User: The target is deoxyuridine 5'-triphosphate nucleotidohydrolase from Nosematidae, an enzyme that hydrolyses dUTP, and the binder is a nanobody.

Target sequence: MKILIEVLEGGKKPVYENGIYKCFVSKNSEIPPNSGGLVPMGIRIKVPNTHFINVCGSMFRSVAGVGDSDYRGPMYFIVYNNTCEPLKFKKGDQAGYFVVIKIKTPPIELLK

Starting nanobody: QVQLVESGGGSVQAGGSLRLSCAASGSTDGILIYGWFRQAPGKEREGVAALIKSIGDPYYANSVKGRFTVSLDNAKNTVYLQMNSLKPEDTALYYCAAVKEFTGSFLDPKEYDYWGQGTQVTVSA

Backbone model:
Amino acid sequence: MKILIEVLEGGKKPVYENGIYKCFVSKNSEIPPNSGGLVPMGIRIKVPNTHFINVCGSMFRSVAGVGDSDYRGPMYFIVYNNTCEPLKFKKGDQAGYFVVIKIKTPPIELLK
Amino acid sequence: QVQLVESGGGSVQAGGSLRLSCAASGSTDGILIYGWFRQAPGKEREGVAALIKSIGDPYYANSVKGRFTVSLDNAKNTVYLQMNSLKPEDTALYYCAAVKEFTGSFLDPKEYDYWGQGTQVTVSA
């Protein structure tokens, strides 16, 4: 199995370490106080339909779907800034990571 | 290119409800976010709500949380804004917006590339 990565302008290849794939900010970004927004990763990710990607970090999610998603667009961190200060990200900052999870689809059986 | 056409505006008394629609056409497959914005006379255009198309996650301005709901009908490429418990302060020209590549705040109008013509909402006391 291979993870296919396209590196976009300002992006870089995720770094594997101990079961996670570290991801990086591709463009200087700022999320104002008490607001939400997106911070670009600068990559597209494709995994086999037997798996899906879960983007992790306490405040981060991706806009990409799981495994068999039709989404082919660039990946983003979804950021919620619950503080009174701007959250600033510089290009190249590690802002999160993803893990790859195998999907099992067993048949459903009713209990009796 | 993406075309956006709003409808559903009108006049209502305070406490009433309205539902706005935004029909998207053209090259809509690449849209990342739909946004709703509004502009009252003499004021700057402000963000009201946003929706991430791929996962259906909404985001709301604090002034409308709990009163407004944004949703998407993917089959019709139509974004809705359900506005409940309307106040006179909600009176504005409401715009639908969309963008294919984004960074920054969901409610920043400078980040959106495609805009509708707007639909007027008037809330009387």
């Amino acid at each position: 199995m291979k993870i296919l990565i396209e590196v976009l302008e300002g992006g870089k290849k995720p770094v594997y370490e101990n079961g996670i794939y570290k991801c990086f900010v591709s463009k200087n970004s700022e999320i104002p106080p008490n607001s939400g927004g997106l911070v670009p990763m600068g990559i597209r990710i494709k995994v086999p339909n037997t798996h899906f990607i879960n983007v992790c970090g306490s405040m981060f999610r991706s806009v990409a779907g799981v495994g068999d998603s039709d989404y082919r667009g660039p990946m983003y961190f979804i950021v919620y800034n619950n503080t009174c200060e701007p959250l600033k990200f510089k290009k190249g900052d590690q802002a999160g990571y993803f893990v790859v999870i195998k999907i099992k689809t067993p048949p459903i059986e009713l209990l009796k | 290119q993406v075309q956006l056409v709003e409808s559903g505006g009108g006049s209502v008394q305070a406490g009433g409800s309205l539902r706005l629609s935004c029909a998207a056409s053209g090259s809509t497959d690449g849209i990342l976010i739909y946004g709703w914005f509004r502009q009252a006379p003499g004021k700057e255009r402000e963000g009201v709500a946003a929706l991430i198309k791929s996962i259906g996650d909404p985001y709301y301005a604090n002034s409308v949380k709990g009163r407004f709901t944004v949703s998407l009908d993917n089959a019709k490429n139509t974004v809705y804004l359900q506005m409940n418990s309307l106040k006179p302060e909600d009176t504005a020209l409401y715009y639908c917006a969309a963008v294919k590549e984004f960074t920054g705040s969901f409610l920043d109008p400078k980040e959106y590339d495609y805009w509708g013509q707007g639909t007027q909402v008037t809330v009387s006391a």

Where is the binding site?

Model: It is mostly strand, covering target residues 29 to 31, 34 to 38, P40, Y76, I78 and Y80, with nearby loops. Both chains are numbered sequentially, without an antibody numbering scheme. All structures here are predicted, and each outcome comes from comparing computed interface scores rather than measurements.

User: The first candidate changes D to P at position 29 in CDR1 and T to S at position 103 in CDR3. The binder's D29 has no steady contact, while T103 touches target K27 and P40 and hydrogen-bonds to target S29. What happens?

Model: The pair outperforms the starting design in silico and becomes the parent sequence. Binder P29 also lacks steady contact, and S103 keeps threonine's partners. The contacts don't explain the gain, and neither substitution can be credited alone.

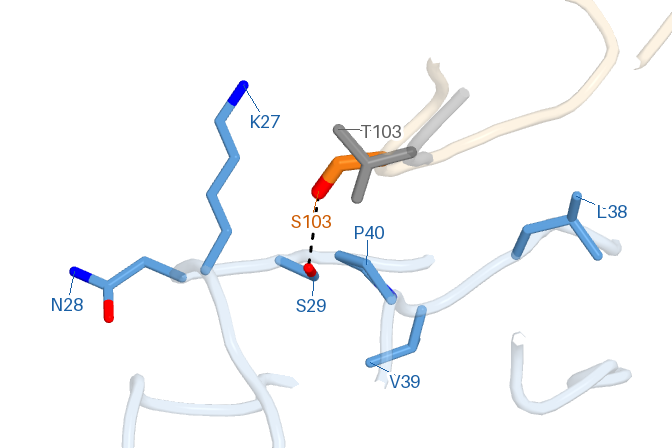
T to S at position 103 near target K27, S29 and P40, with the old side chain gray, the new one orange and target residues blue. The close-ups each come from a single predicted structure, whose polar contacts are dashed; some don't hold up in repeat predictions, and the text doesn't count them.

User: What about S to H at position 103, where serine holds that bond to target S29 beside K27 and P40?

Model: It is far inferior by the score, with no reliable placement on the target. The imidazole ring is probably too bulky for a spot that accommodates serine or threonine.

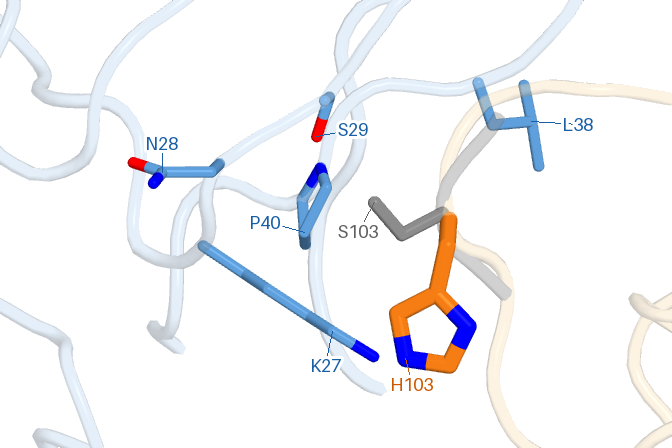
S to H at position 103, overlaid on the parent's pose, near target K27, S29 and P40.

User: In CDR2, Y59 rests against target S35, G36 and Y80 and hydrogen-bonds to the G36 backbone. How does Y to F at position 59 fare?

Model: It is less likely to bind, by the model, so tyrosine stays. Phenylalanine keeps the packing but has no hydroxyl for G36. Binder S105 gains a hydrogen bond to target S35, which apparently does not compensate.

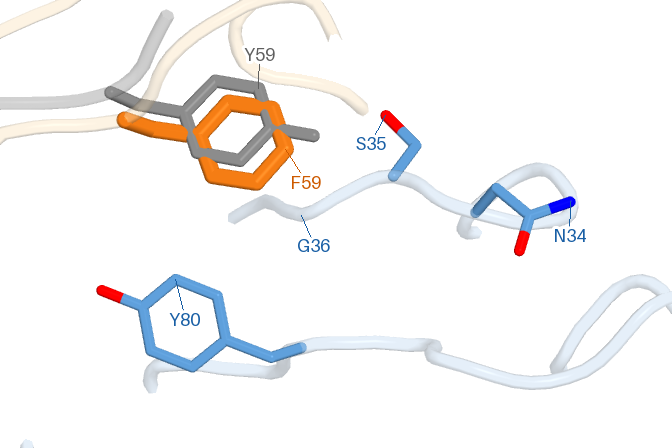
Y to F at position 59 beside target S35, G36 and Y80.

User: And F to L at position 102? This CDR3 phenylalanine touches target L38, and its backbone hydrogen-bonds to target Y76.

Model: That is predicted to be advantageous, and L102 joins the parent sequence. Leucine still meets L38, although the bond to Y76 disappears. A smaller hydrophobic side chain may settle more easily here, but the contacts alone don't account for the improvement.

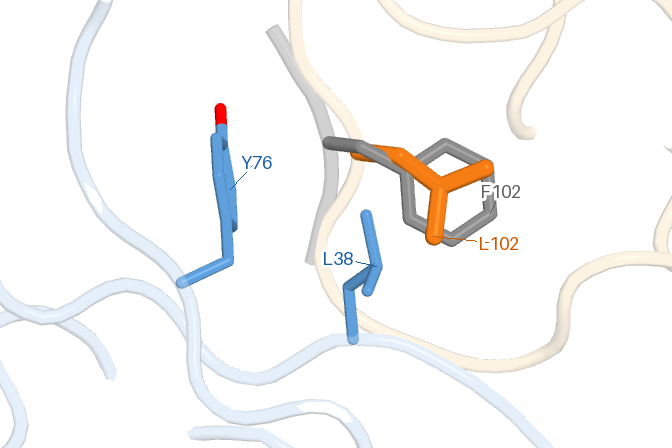
F to L at position 102 with target L38 and Y76.

User: Take I to W at position 33 with G to F at position 104. In CDR1, I33 touches target L38, and in CDR3, G104 forms a backbone-to-backbone hydrogen bond with that same residue.

Model: This candidate underperforms badly in silico, and the model finds no convincing complex. Two added aromatic rings could crowd L38, though this pair cannot show which is responsible.

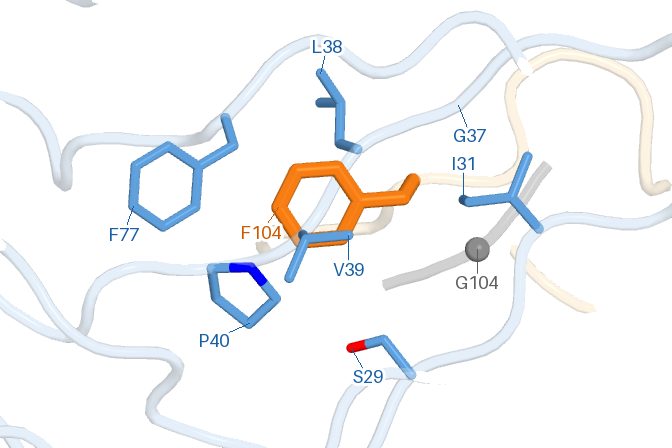
G to F at position 104, overlaid on the parent's pose, near target S29, I31, L38 and P40.

User: What does I to Q at position 33 do, replacing the isoleucine against target L38?

Model: The substitution is predicted to be severely damaging, leaving the binder's position uncertain. Glutamine is longer and polar, and its amide probably suits a hydrophobic neighbour poorly.

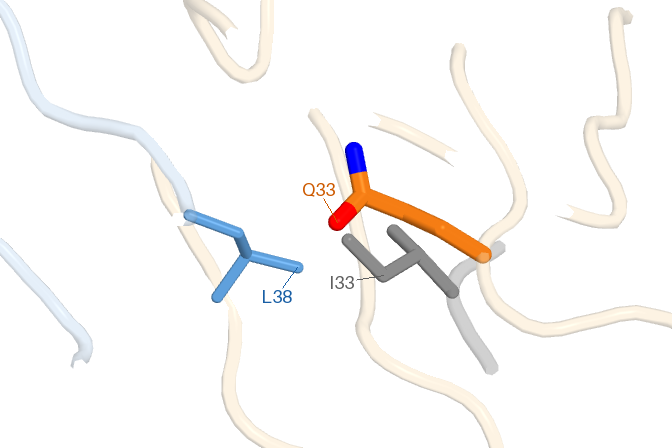
I to Q at position 33 beside target L38.

User: Consider G to L at position 104, the glycine whose backbone bonds to target L38.

Model: By the model, it is much less likely to bind, and no dependable pose emerges. Glycine allows a close approach and backbone angles that other residues resist, and the bond to L38 may need either.

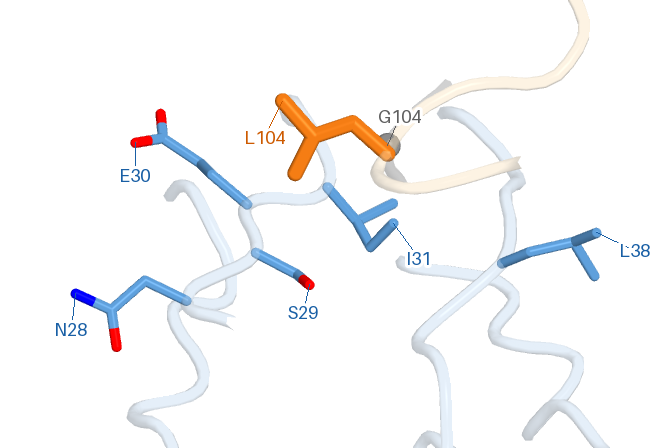
G to L at position 104, overlaid on the parent's pose, near target S29, I31 and L38.

User: Another candidate combines Y to T at position 59 and S to Q at position 103. The tyrosine contacts target S35, G36 and Y80, while the serine bonds to target S29 and touches P40.

Model: The combination is greatly inferior by the score and has no trustworthy pose. Threonine probably cannot match tyrosine's reach, and glutamine may crowd position 103. Either could be the cause.

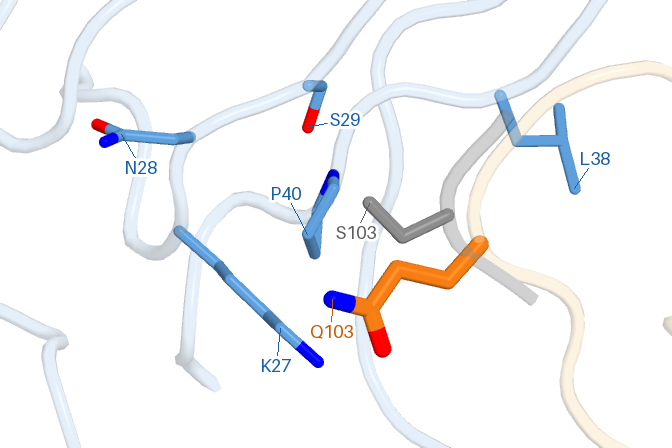
S to Q at position 103 near target K27, S29 and P40.

User: How about L to I at position 102 plus F to L at position 106? L102 touches target L38. F106 lies against target G36, G37, L38 and Y80, with a backbone bond to G36.

Model: These are predicted to be tolerated, with no real gain, so the parent sequence stands. I102 touches L38 and Y76, and L106 loses only Y80. Elsewhere, binder I52 shifts from target I78 to L38, and binder S103 trades its bond to target S29 for contact with K27. Keeping both substituted positions hydrophobic seems sufficient.

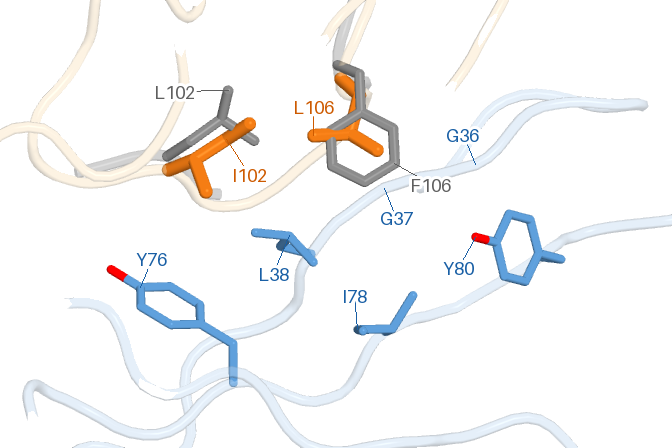
L to I at position 102 and F to L at position 106, with target G36, L38, Y76 and Y80.

User: What follows from S to K at position 103, given serine's contacts with target S29 and P40?

Model: Lysine underperforms by a wide margin in silico, and the complex cannot be modelled with confidence. Its length probably counts against it, and its positive charge near target K27 could add repulsion.

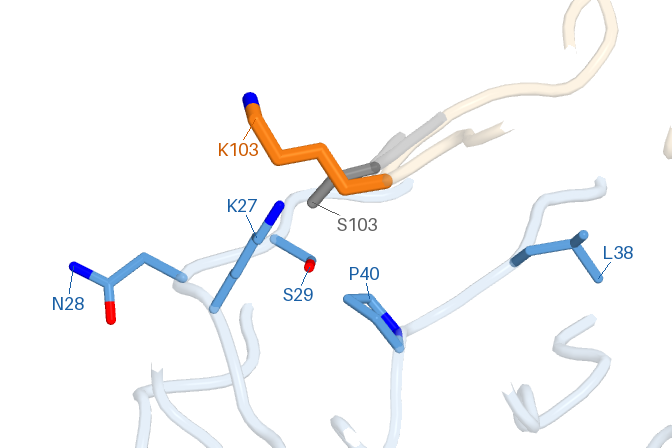
S to K at position 103 near target K27, S29 and P40.

User: In CDR2, S54 touches target Y71. Does S to N at position 54 matter?

Model: The two are about level by the score, and serine is retained. Asparagine also touches Y71, suggesting that this position has room for a somewhat larger polar side chain.

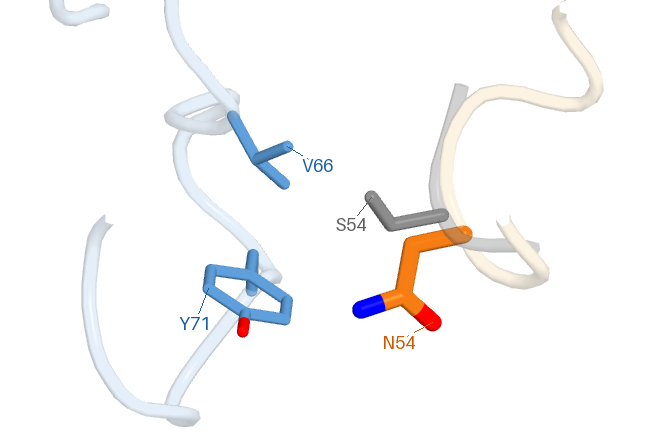
S to N at position 54 with target V66 and Y71.

User: Suppose E to V at position 101 comes with F to K at position 106. In CDR3, E101 only grazes target Y76, whereas F106 covers target G36, G37, L38 and Y80.

Model: Together they are predicted to be highly damaging, with no credible docking arrangement. Lysine would bring a charge onto a largely nonpolar patch, but valine could also disturb the loop, and their effects cannot be separated.

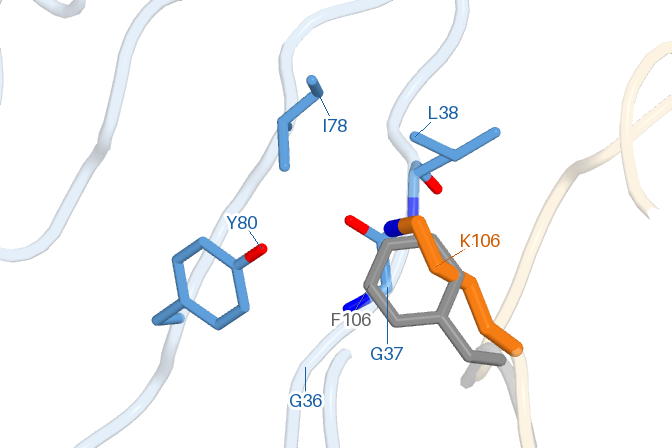
F to K at position 106, overlaid on the parent's pose, with target G36, L38, I78 and Y80.

User: And I in place of that phenylalanine, with its packing and backbone bond to target G36: F to I at position 106?

Model: It performs about the same in silico, so F106 remains. Isoleucine keeps the bond and touches G36 and L38, but loses G37 and Y80. An aromatic ring appears unnecessary if the side chain stays hydrophobic.

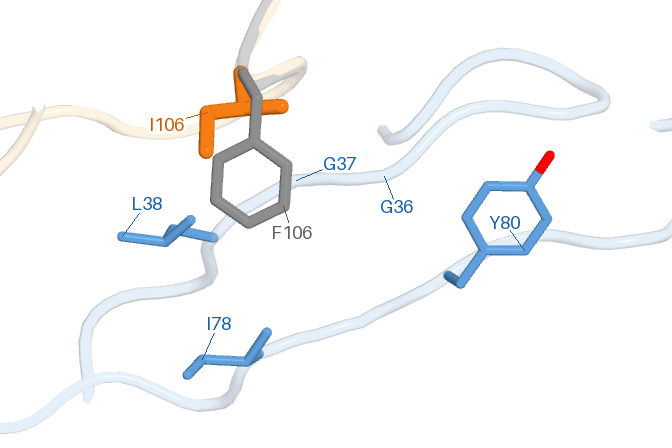
F to I at position 106 with target G36, G37, L38 and Y80.

User: In CDR3, S105 sits against target P32. What is the effect of S to V at position 105?

Model: Valine makes the binder far less likely to bind, by the model, and no clear pose is found. Its branched side chain may not fit between the two backbone-bonded neighbours, or serine's hydroxyl may help shape the loop.

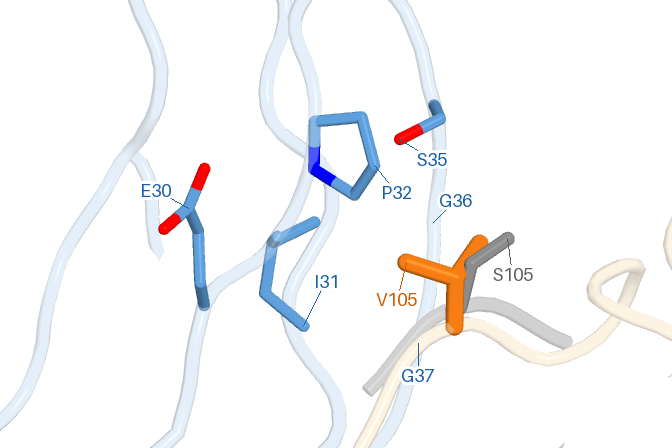
S to V at position 105, overlaid on the parent's pose, near target P32, S35 and G36.

User: What about I to V at position 33, where isoleucine packs against target L38?

Model: This one is superior by the score, and V33 enters the parent sequence. Valine only brushes L38, so extra contact there is not the explanation. Removing one carbon while staying nonpolar may let the surrounding loops seat better.

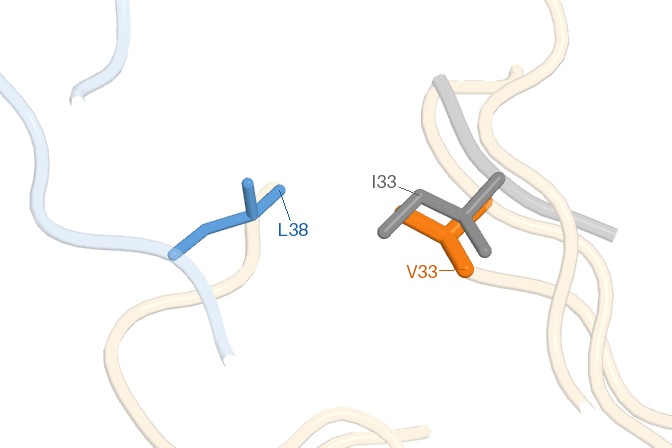
I to V at position 33 beside target L38.

User: Take G to F at position 104 by itself, replacing the glycine bonded to the backbone of target L38.

Model: It is predicted to be very damaging, with the binder's placement unresolved. Phenylalanine is therefore disruptive even without tryptophan at position 33. As with leucine, there is probably no room for a bulky side chain.

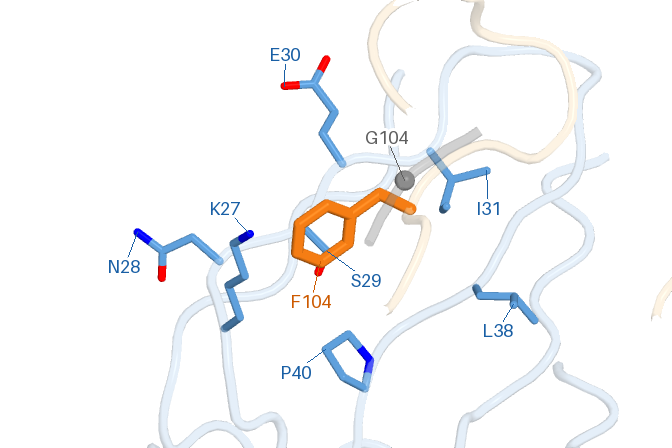
G to F at position 104, overlaid on the parent's pose, near target S29, I31, L38 and P40.

User: In CDR2, I52 now touches target V63 and I78. How does I to T at position 52 compare?

Model: Threonine underperforms in silico and is not carried forward. It makes no steady target contact, and the salt bridge from binder D57 to target R61 also vanishes. Isoleucine's hydrophobic packing may help hold CDR2 in place.

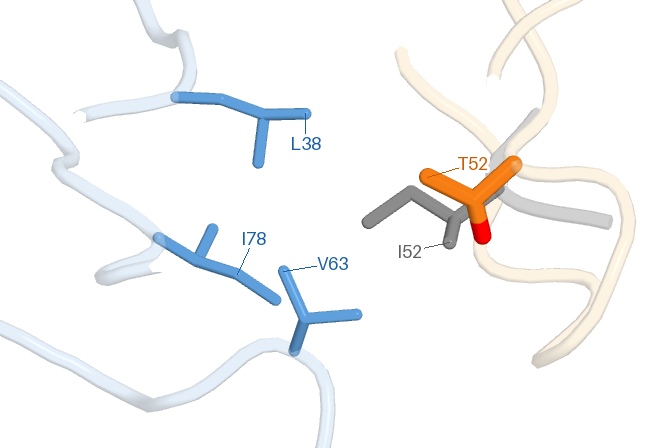
I to T at position 52 with target L38, V63 and I78.

User: And S to F at position 103? In the current parent sequence, this serine just touches target P40.

Model: The candidate is far inferior by the score. Phenylalanine reaches both K27 and P40, yet the added contact does not help. Together with histidine and lysine, it suggests that size is the limitation here.

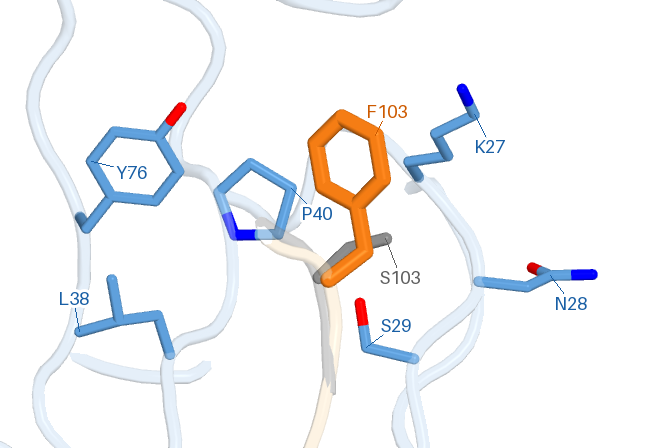
S to F at position 103 near target K27, S29 and P40.

User: Which design comes out best overall?

Model: The best carries D to P at position 29, I to V at position 33, F to L at position 102 and T to S at position 103. It is far superior to the start by the score, and its interface is confidently predicted.

Final nanobody: QVQLVESGGGSVQAGGSLRLSCAASGSTPGILVYGWFRQAPGKEREGVAALIKSIGDPYYANSVKGRFTVSLDNAKNTVYLQMNSLKPEDTALYYCAAVKELSGSFLDPKEYDYWGQGTQVTVSA

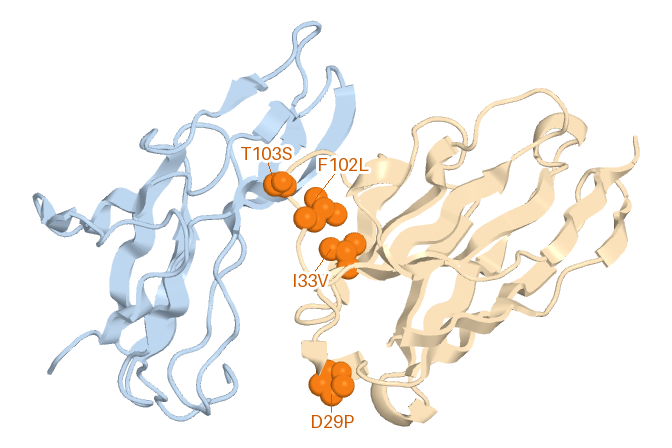
The final complex, with the target pale blue, the binder pale orange and side chains that differ from the start as orange spheres.

User: What does this target want from a binder?

Model: The predictions favor a compact CDR3 lying along the target strand, with backbone bonds from binder G104 to target L38 and from binder position 106 to target G36. They favor glycine at 104 and serine on either side, against target P40 and P32. Position 106 suits a hydrophobic residue such as phenylalanine, leucine or isoleucine.

Around target L38, modest nonpolar side chains are preferred, with valine at 33 and leucine at 102, alongside the binder's untested L32. In CDR2, the predictions favor isoleucine at 52 against target V63 and I78, and tyrosine at 59 for its bond to G36. Binder D57 pairs with target R61, while position 54 accepts serine or asparagine.

The changes to avoid, by the model, are added bulk at 103 to 105, polar replacements at 33 or 52, loss of the tyrosine hydroxyl at 59 and, less certainly, a charge at 106.